# Antibody side chains at the surface of an XRE family regulator

The target was an XRE family transcriptional regulator from unclassified Caudoviricetes, possibly a single domain of it.

Target sequence: MTKKHNIKIELEEMMWKRRIKSVNQLSKMTGLARTTITRILKGEAEQISFETLEKLCDVLQCDVADLIVRRKDEVS

Starting antibody Fv, numbered sequentially along its heavy (H:) and light (L:) chains: VH: EVQLLESGGGLVQPGGSLRLSCAASGFDIDDQIMSWVRQAPGKGLEWVSAISGYRGETYYADSVKGRFTISRDNSKNTLYLQMNSLRAEDTAVYYCAKVTLESIYWGQGTLVTVSS VL: DIQMTQSPSSLSASVGDRVTITCRASQSIGTFLNWYQQKPGKAPKLLIYAASSLQSGVPSRFSGSGSGTDFTLTISSLQPEDFATYYCQQLFDPYKLTFGQGTKVEIK

Modelled complex:
Amino acid sequence: MTKKHNIKIELEEMMWKRRIKSVNQLSKMTGLARTTITRILKGEAEQISFETLEKLCDVLQCDVADLIVRRKDEVS
Amino acid sequence: EVQLLESGGGLVQPGGSLRLSCAASGFDIDDQIMSWVRQAPGKGLEWVSAISGYRGETYYADSVKGRFTISRDNSKNTLYLQMNSLRAEDTAVYYCAKVTLESIYWGQGTLVTVSS
Amino acid sequence: DIQMTQSPSSLSASVGDRVTITCRASQSIGTFLNWYQQKPGKAPKLLIYAASSLQSGVPSRFSGSGSGTDFTLTISSLQPEDFATYYCQQLFDPYKLTFGQGTKVEIK
Repeated sequence: MTKKHNIKIELEEMMWKRRIKSVNQLSKMTGLARTTITRILKGEAEQISFETLEKLCDVLQCDVADLIVRRKDEVS
Repeated sequence: EVQLLESGGGLVQPGGSLRLSCAASGFDIDDQIMSWVRQAPGKGLEWVSAISGYRGETYYADSVKGRFTISRDNSKNTLYLQMNSLRAEDTAVYYCAKVTLESIYWGQGTLVTVSS
Repeated sequence: DIQMTQSPSSLSASVGDRVTITCRASQSIGTFLNWYQQKPGKAPKLLIYAASSLQSGVPSRFSGSGSGTDFTLTISSLQPEDFATYYCQQLFDPYKLTFGQGTKVEIK
């Protein structure tokens, strides 16, 4: 059985909400490496540390639930 | 490479219905802001509808609200526009678009003609 | 909703002329503004993003300027292939996109 998760980090739209225009701008504000941010934006990150999550939520002025989105199965 | 291929346009009578499709490749439609934008013959560009990224929230221009429905089928990587109660003023080329922070990526367009 | 007002609606110019097209937003949109070129029967082509950044592959005769509410597209020396319609488009609201009415550039 191929495992598939229904969880995504909605980083790009949260950046839009806070008028953060680029990876470089978010990197400067959070202190996170540009490559870390880029992997999240491309959907390539399968893990996120509590430290990274806290830095993102602080800068984006949001809760974890605003940033990490879980969808219910689309079967029904 | 981002590619968007619209289909399903054609001639339809006023009051009729039509479903447009937009097959996407080079990215996962599931987590991208997608839009429909139309252009009536000889006229400018007009935004019609959008769907947000992973959350899938939908937005409509006032001119189509209640008549058009945007949706997607993630297993087919395809965006749809269901158009009901069509009017002559809906006649246009309909473009599918991928919306990013820096740009909009456009399909080739599909013509919808609403005529008696 | 953010309204985009573009001027002029059309213009005629000679090859080599400097052409200026303006766009005004109904509210401040920062630098969230794109410029597109569209030729008959084609999808719009991005020229300028983020108000002033030149898209890859676009000739350097195209430039953009402005922020807030007032924006300008400039073609420094008009070429025959620049006969097209030009649109500004705000990206401040990524869901409810709005476009200027367009500027048709005709070459005499």

All structures and binding effects here are model predictions, and experiments might show otherwise.

## Around the target's Trp16 helix

When the binder underwent H:L101I, its complex with the target was predicted to form about as readily. In CDR-H3, isoleucine packed against the target's Glu12 and Trp16 just as leucine had, suggesting that either branching pattern fitted. The starting design remained the running best.

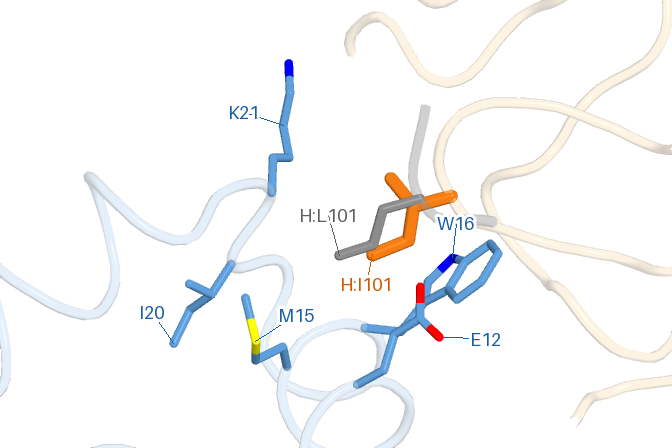
H:L101I beside target Glu12 and Trp16, with the old side chain gray, the new one orange and target residues blue. These views use one predicted model apiece and draw its polar contacts as dashes; the description keeps to bonds found in a majority of the models.

The mutant combining H:G53D and H:L101F was predicted to bind far worse. No reliable pose emerged, so its contacts were unknown. H:Gly53, in CDR-H2, had made a backbone hydrogen bond to Glu13. An aspartate might have been repelled there, or phenylalanine might have been too bulky beside Trp16. Neither change was kept.

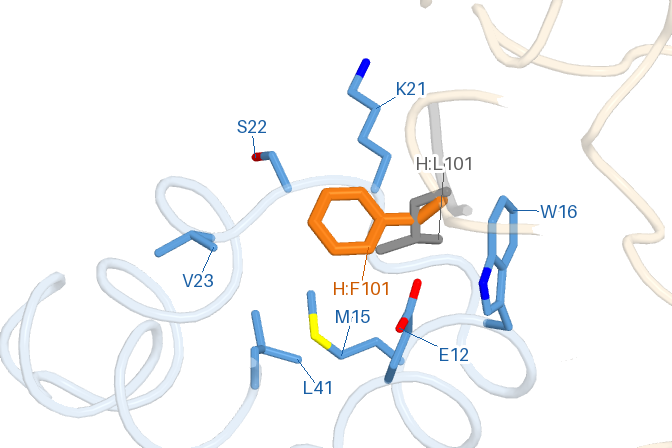
H:L101F with target Glu12, Met15, Trp16 and Lys21.

Swapping in L:F32W gave a far stronger binder in the prediction. L:Phe32, in CDR-L1, had rested against the target's loop residues Arg19 and Lys21. Tryptophan retained both and also reached Trp16, so its larger ring probably helped by spanning loop and helix. This became the running best.

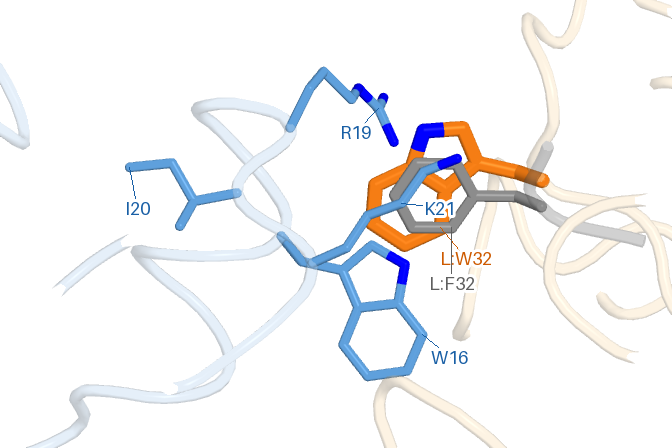
L:F32W with target Trp16, Arg19 and Lys21.

With H:I33T and L:T31P, predicted affinity fell. H:Ile33, in CDR-H1, had packed against Glu13 and Trp16, whereas the smaller, polar threonine only grazed Glu12. In CDR-L1, proline lost the hydrogen bond that L:Thr31 had made to Lys21. The binder also adopted a different pose, and neither change could be blamed alone.

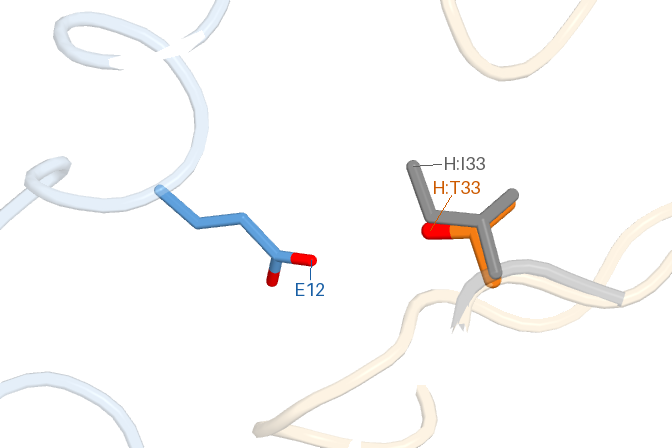
H:I33T near target Glu12, with the old binder laid onto the new pose.

## The light chain at the Arg19–Lys21 loop

In the L:T31Q mutant, the binder's modelled hold on the target was weaker. Glutamine hydrogen-bonded to Lys21 as threonine had, so the contacts did not explain the decline. Threonine stayed.

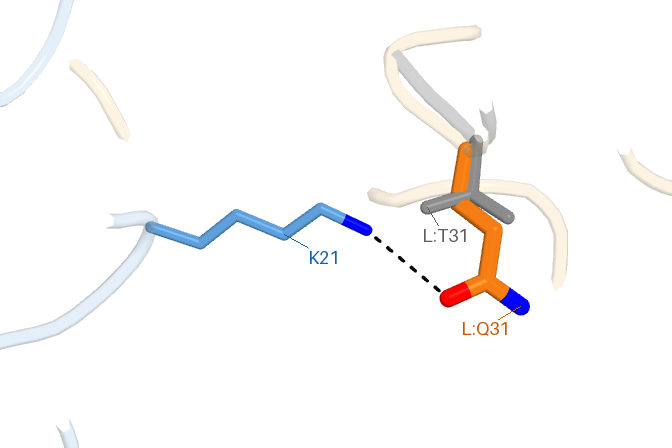
L:T31Q beside target Lys21.

When the binder underwent L:T31D and L:F92W, the complex was predicted to form more readily. L:Asp31 made a salt bridge and a backbone hydrogen bond with Lys21. In CDR-L3, L:Trp92 preserved phenylalanine's packing and backbone hydrogen bond with Arg19. Elsewhere, H:Tyr54 lost a hydrogen bond to the Ile7 backbone. Charge pairing was a plausible source of the gain, though the larger ring might also have contributed. Both changes entered the running best.

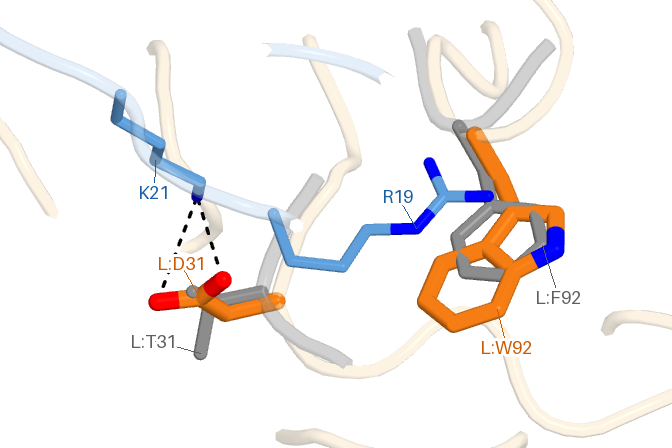
L:T31D and L:F92W with target Arg19 and Lys21.

## The heavy-chain loops and the pocket around Trp16

The mutant carrying H:D31Q and H:T100W was predicted to bind far worse. In CDR-H1, glutamine gave up aspartate's salt bridge with Lys8 and lay against Gly43. In CDR-H3, H:Thr100 had only brushed Glu12 and Trp16, while tryptophan packed on Leu41. Meanwhile H:Ile33 and H:Val99 lost their packing on Trp16, and L:Leu91 lost its backbone hydrogen bond to it. That disruption probably outweighed the recovered bond from H:Tyr54 to Ile7, and the pair was dropped.

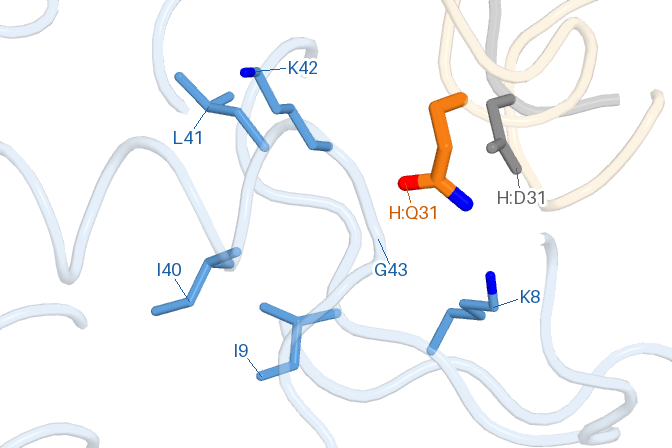
H:D31Q with target Lys8, Leu41 and Gly43.

Swapping in H:G53L and H:R55K left a far weaker predicted binder. In CDR-H2, leucine packed against Glu13 but lacked glycine's backbone hydrogen bond. H:Arg55 had bonded to the Asp66 backbone and packed on Val69, whereas lysine scarcely reached Glu74. H:Ile33 also lost Glu13 and H:Tyr54 lost Asn6, despite new contacts with Arg71 and Glu10. Crowding at H:53 or loss of arginine's guanidinium group could have been responsible.

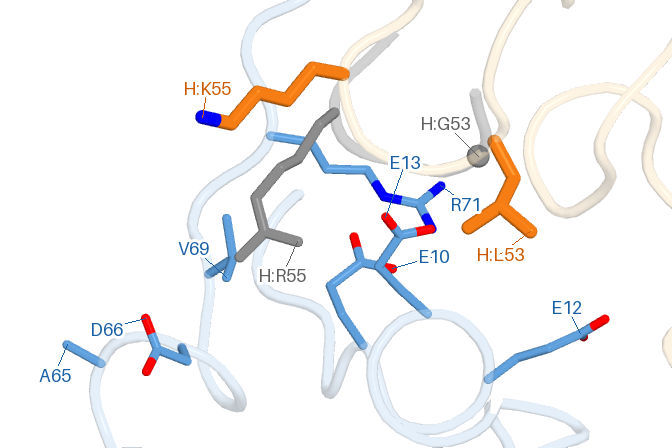
H:G53L and H:R55K with target Glu13, Asp66 and Val69.

With L:L91N, computed affinity stayed about where it was. This CDR-L3 residue still packed against Trp16 and kept its backbone hydrogen bond, while H:Arg55 gained contact with Glu10. A bond made by the main chain can survive a side-chain swap, which may explain the tolerance. Leucine was retained.

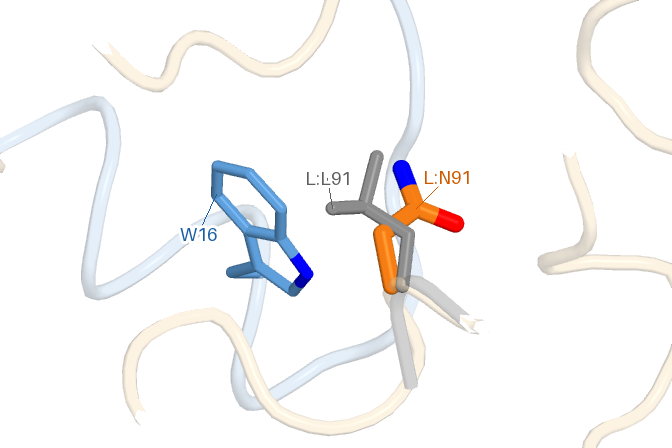
L:L91N beside target Trp16.

In the H:V99A mutant, the predicted hold was essentially unchanged. Valine in CDR-H3 had packed against Trp16, but alanine hardly met it, and H:Leu101 lost a backbone hydrogen bond to Glu12. These contacts were apparently dispensable here. The running best kept valine.

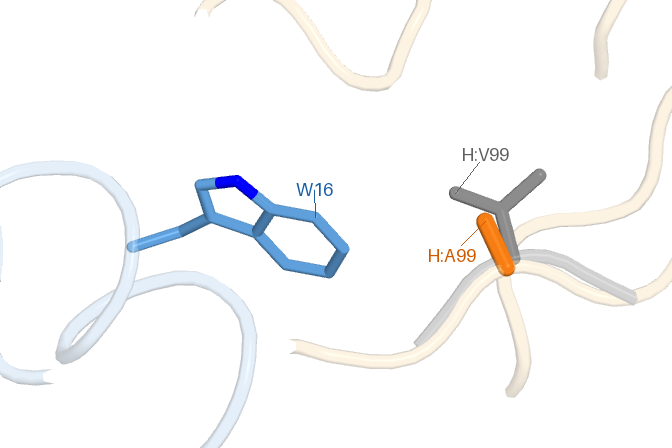
H:V99A beside target Trp16.

When the binder underwent H:D30A and H:L101V, the complex was predicted to form far less readily. Alanine removed a CDR-H1 salt bridge with Arg71. H:Leu101 had by then been bonding to Glu12 through its backbone and packing against Glu12, Met15, Trp16 and Lys21; the shorter valine retained only Trp16. H:Tyr54 gained a backbone hydrogen bond to Glu10, but the lost charge pair, the reduced packing or both presumably mattered more.

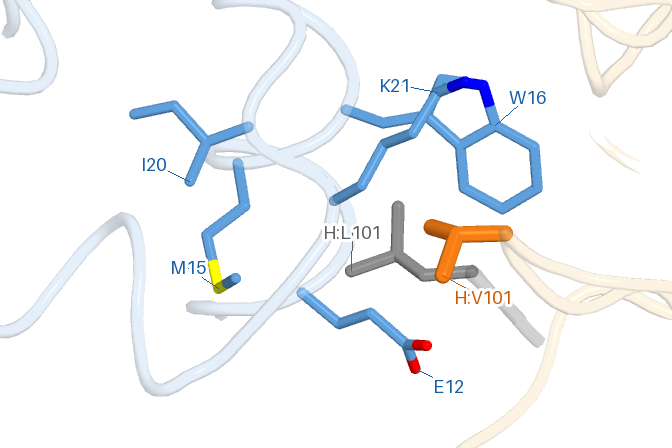
H:L101V with target Glu12, Met15, Trp16 and Lys21.

The L:W32F mutant was predicted to bind worse. Restoring phenylalanine preserved packing on Arg19 and Lys21 but removed the contact with Trp16. This single reversal supported the inference that the larger ring's reach mattered, and tryptophan stayed.

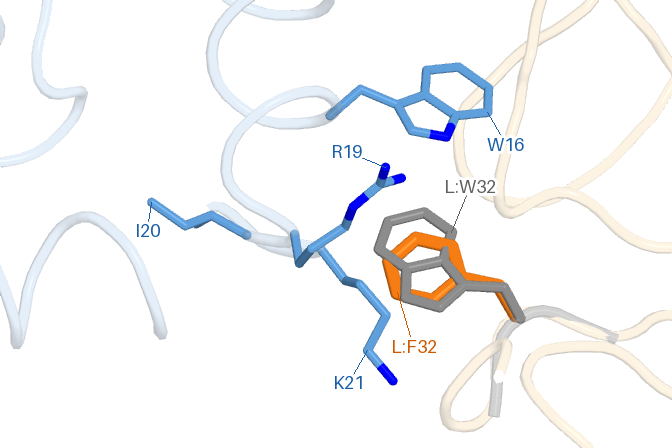
L:W32F with target Trp16, Arg19 and Lys21.

## CDR-H2 and the light-chain contacts across the interface

Swapping in H:D31L and H:Y54L produced a stronger predicted binder. H:Leu31 replaced the salt bridge to Lys8 with packing. H:Tyr54 had contacted Asn6, Ile7, Lys8, Val69 and Arg71; leucine settled against Lys8, Glu10 and Val69, with a backbone hydrogen bond to Glu10. H:Asp28 gained a salt bridge with Arg71, and framework H:Arg72 no longer lay near that like charge.

Lysine's long hydrocarbon stem can support nonpolar packing, so the gain might have reflected a better fit on these target strands or better charge pairing around Arg71. The two changes became the running best together, their separate effects unknown.

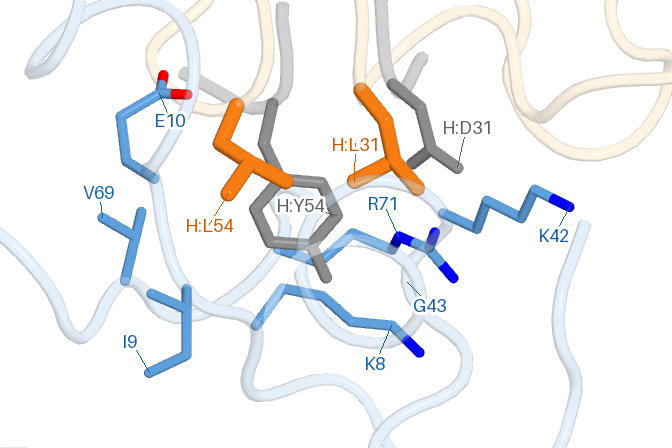
H:D31L and H:Y54L with target Lys8, Glu10, Val69 and Arg71.

With H:I51W, predicted affinity fell. Neither residue at this CDR-H2 position made a lasting target contact. However, the salt bridge from H:Asp28 to Arg71 disappeared and H:Leu31 picked up Lys42, suggesting an indirect effect on the neighbouring loop. Isoleucine stayed.

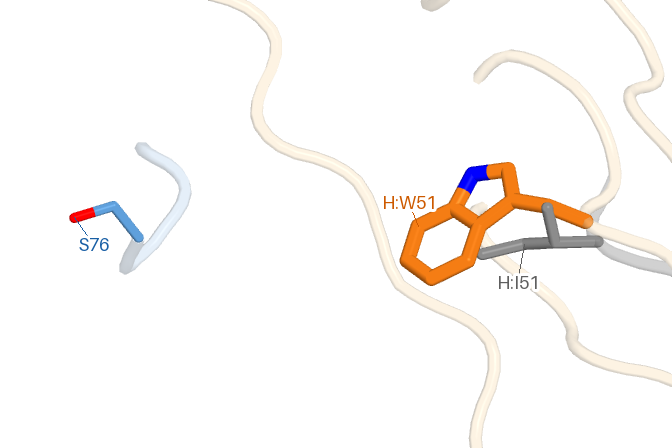
H:I51W with target Ser76.

In the mutant with H:I51Q and L:W32T, the modelled hold was far weaker. H:Gln51 made no persistent target contact, and the H:Asp28 salt bridge vanished again. L:Thr32 reached only Lys21, giving up Trp16 and Arg19, while L:Leu91 lost its hydrogen bond to Trp16. Both changes plausibly contributed, given the earlier single changes at these positions.

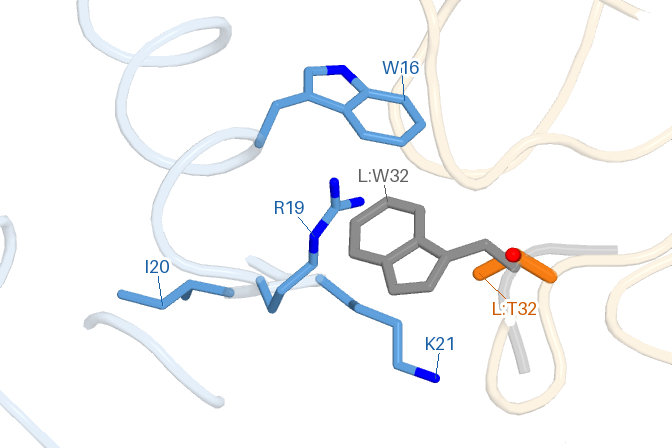
L:W32T with target Trp16, Arg19 and Lys21.

When the binder underwent H:S52E, the complex was predicted to form less readily. Serine in CDR-H2 had made only glancing contact with Glu13. Glutamate placed a negative charge close to that acidic side chain, making repulsion the likely cause. Serine was retained.

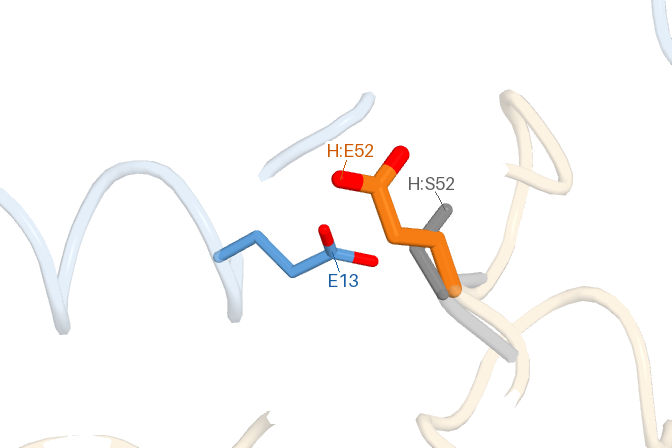
H:S52E beside target Glu13.

The mutant combining L:G30L and L:L91N was predicted to bind about the same. Position L:30, in CDR-L1, stayed out of steady contact. L:Asn91 lost packing on Trp16 but kept the backbone hydrogen bond, again suggesting that the main chain mattered more. H:Arg55 gained a salt bridge with Glu10. Neither change was carried forward.

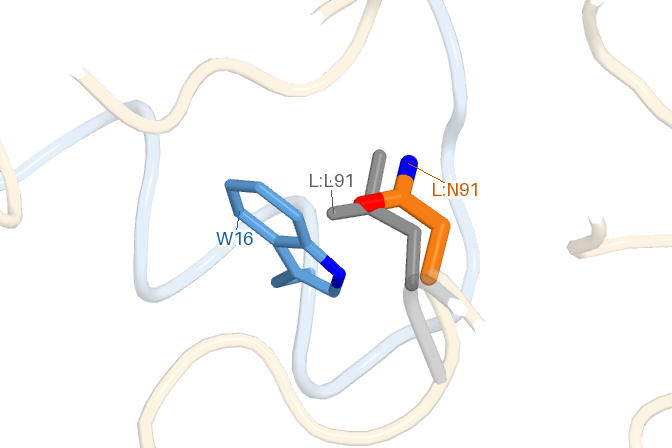
L:L91N beside target Trp16.

## The whole interface

The overall best design carried H:D31L, H:Y54L, L:T31D, L:F32W and L:F92W. It was predicted to bind far better than the start, with a confidently modelled interface.

Final sequence: VH: EVQLLESGGGLVQPGGSLRLSCAASGFDIDLQIMSWVRQAPGKGLEWVSAISGLRGETYYADSVKGRFTISRDNSKNTLYLQMNSLRAEDTAVYYCAKVTLESIYWGQGTLVTVSS VL: DIQMTQSPSSLSASVGDRVTITCRASQSIGDWLNWYQQKPGKAPKLLIYAASSLQSGVPSRFSGSGSGTDFTLTISSLQPEDFATYYCQQLWDPYKLTFGQGTKVEIK

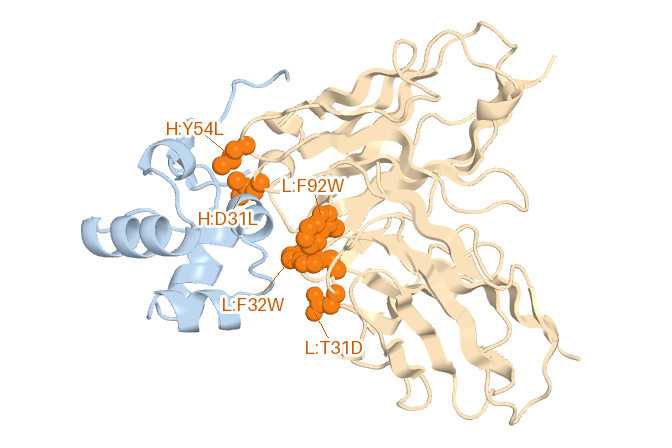
The final complex, with the target pale blue, the binder pale orange and side chains that differ from the start as orange spheres.

The predictions favored enclosing the target's Trp16 with nonpolar side chains, including H:Ile33, H:Leu101 and L:Pro94, alongside a backbone hydrogen bond from L:91. The clearest preference was tryptophan at L:32, spanning Trp16, Arg19 and Lys21. Isoleucine was tolerated at H:101, as were alanine at H:99 and asparagine at L:91.

Around that centre, the favored design placed acids against basic target residues: L:Asp31 at Lys21, and H:Asp28 and H:Asp30 at Arg71. An aromatic ring at L:92 covered Arg19, leucines at H:31 and H:54 packed on Lys8, and H:Arg55 reached Asp66 and Val69. H:Gly53 and L:Tyr95 hydrogen-bonded to Glu13. Several of these preferences rested on paired changes or unvaried positions and were less certain.

The predictions argued against an acid at H:52 near Glu13, a smaller side chain at L:32, glutamine at L:31 and replacing H:Ile51. More tentatively, they disfavored added bulk at H:53 or H:100 and smaller residues at H:33 or H:101.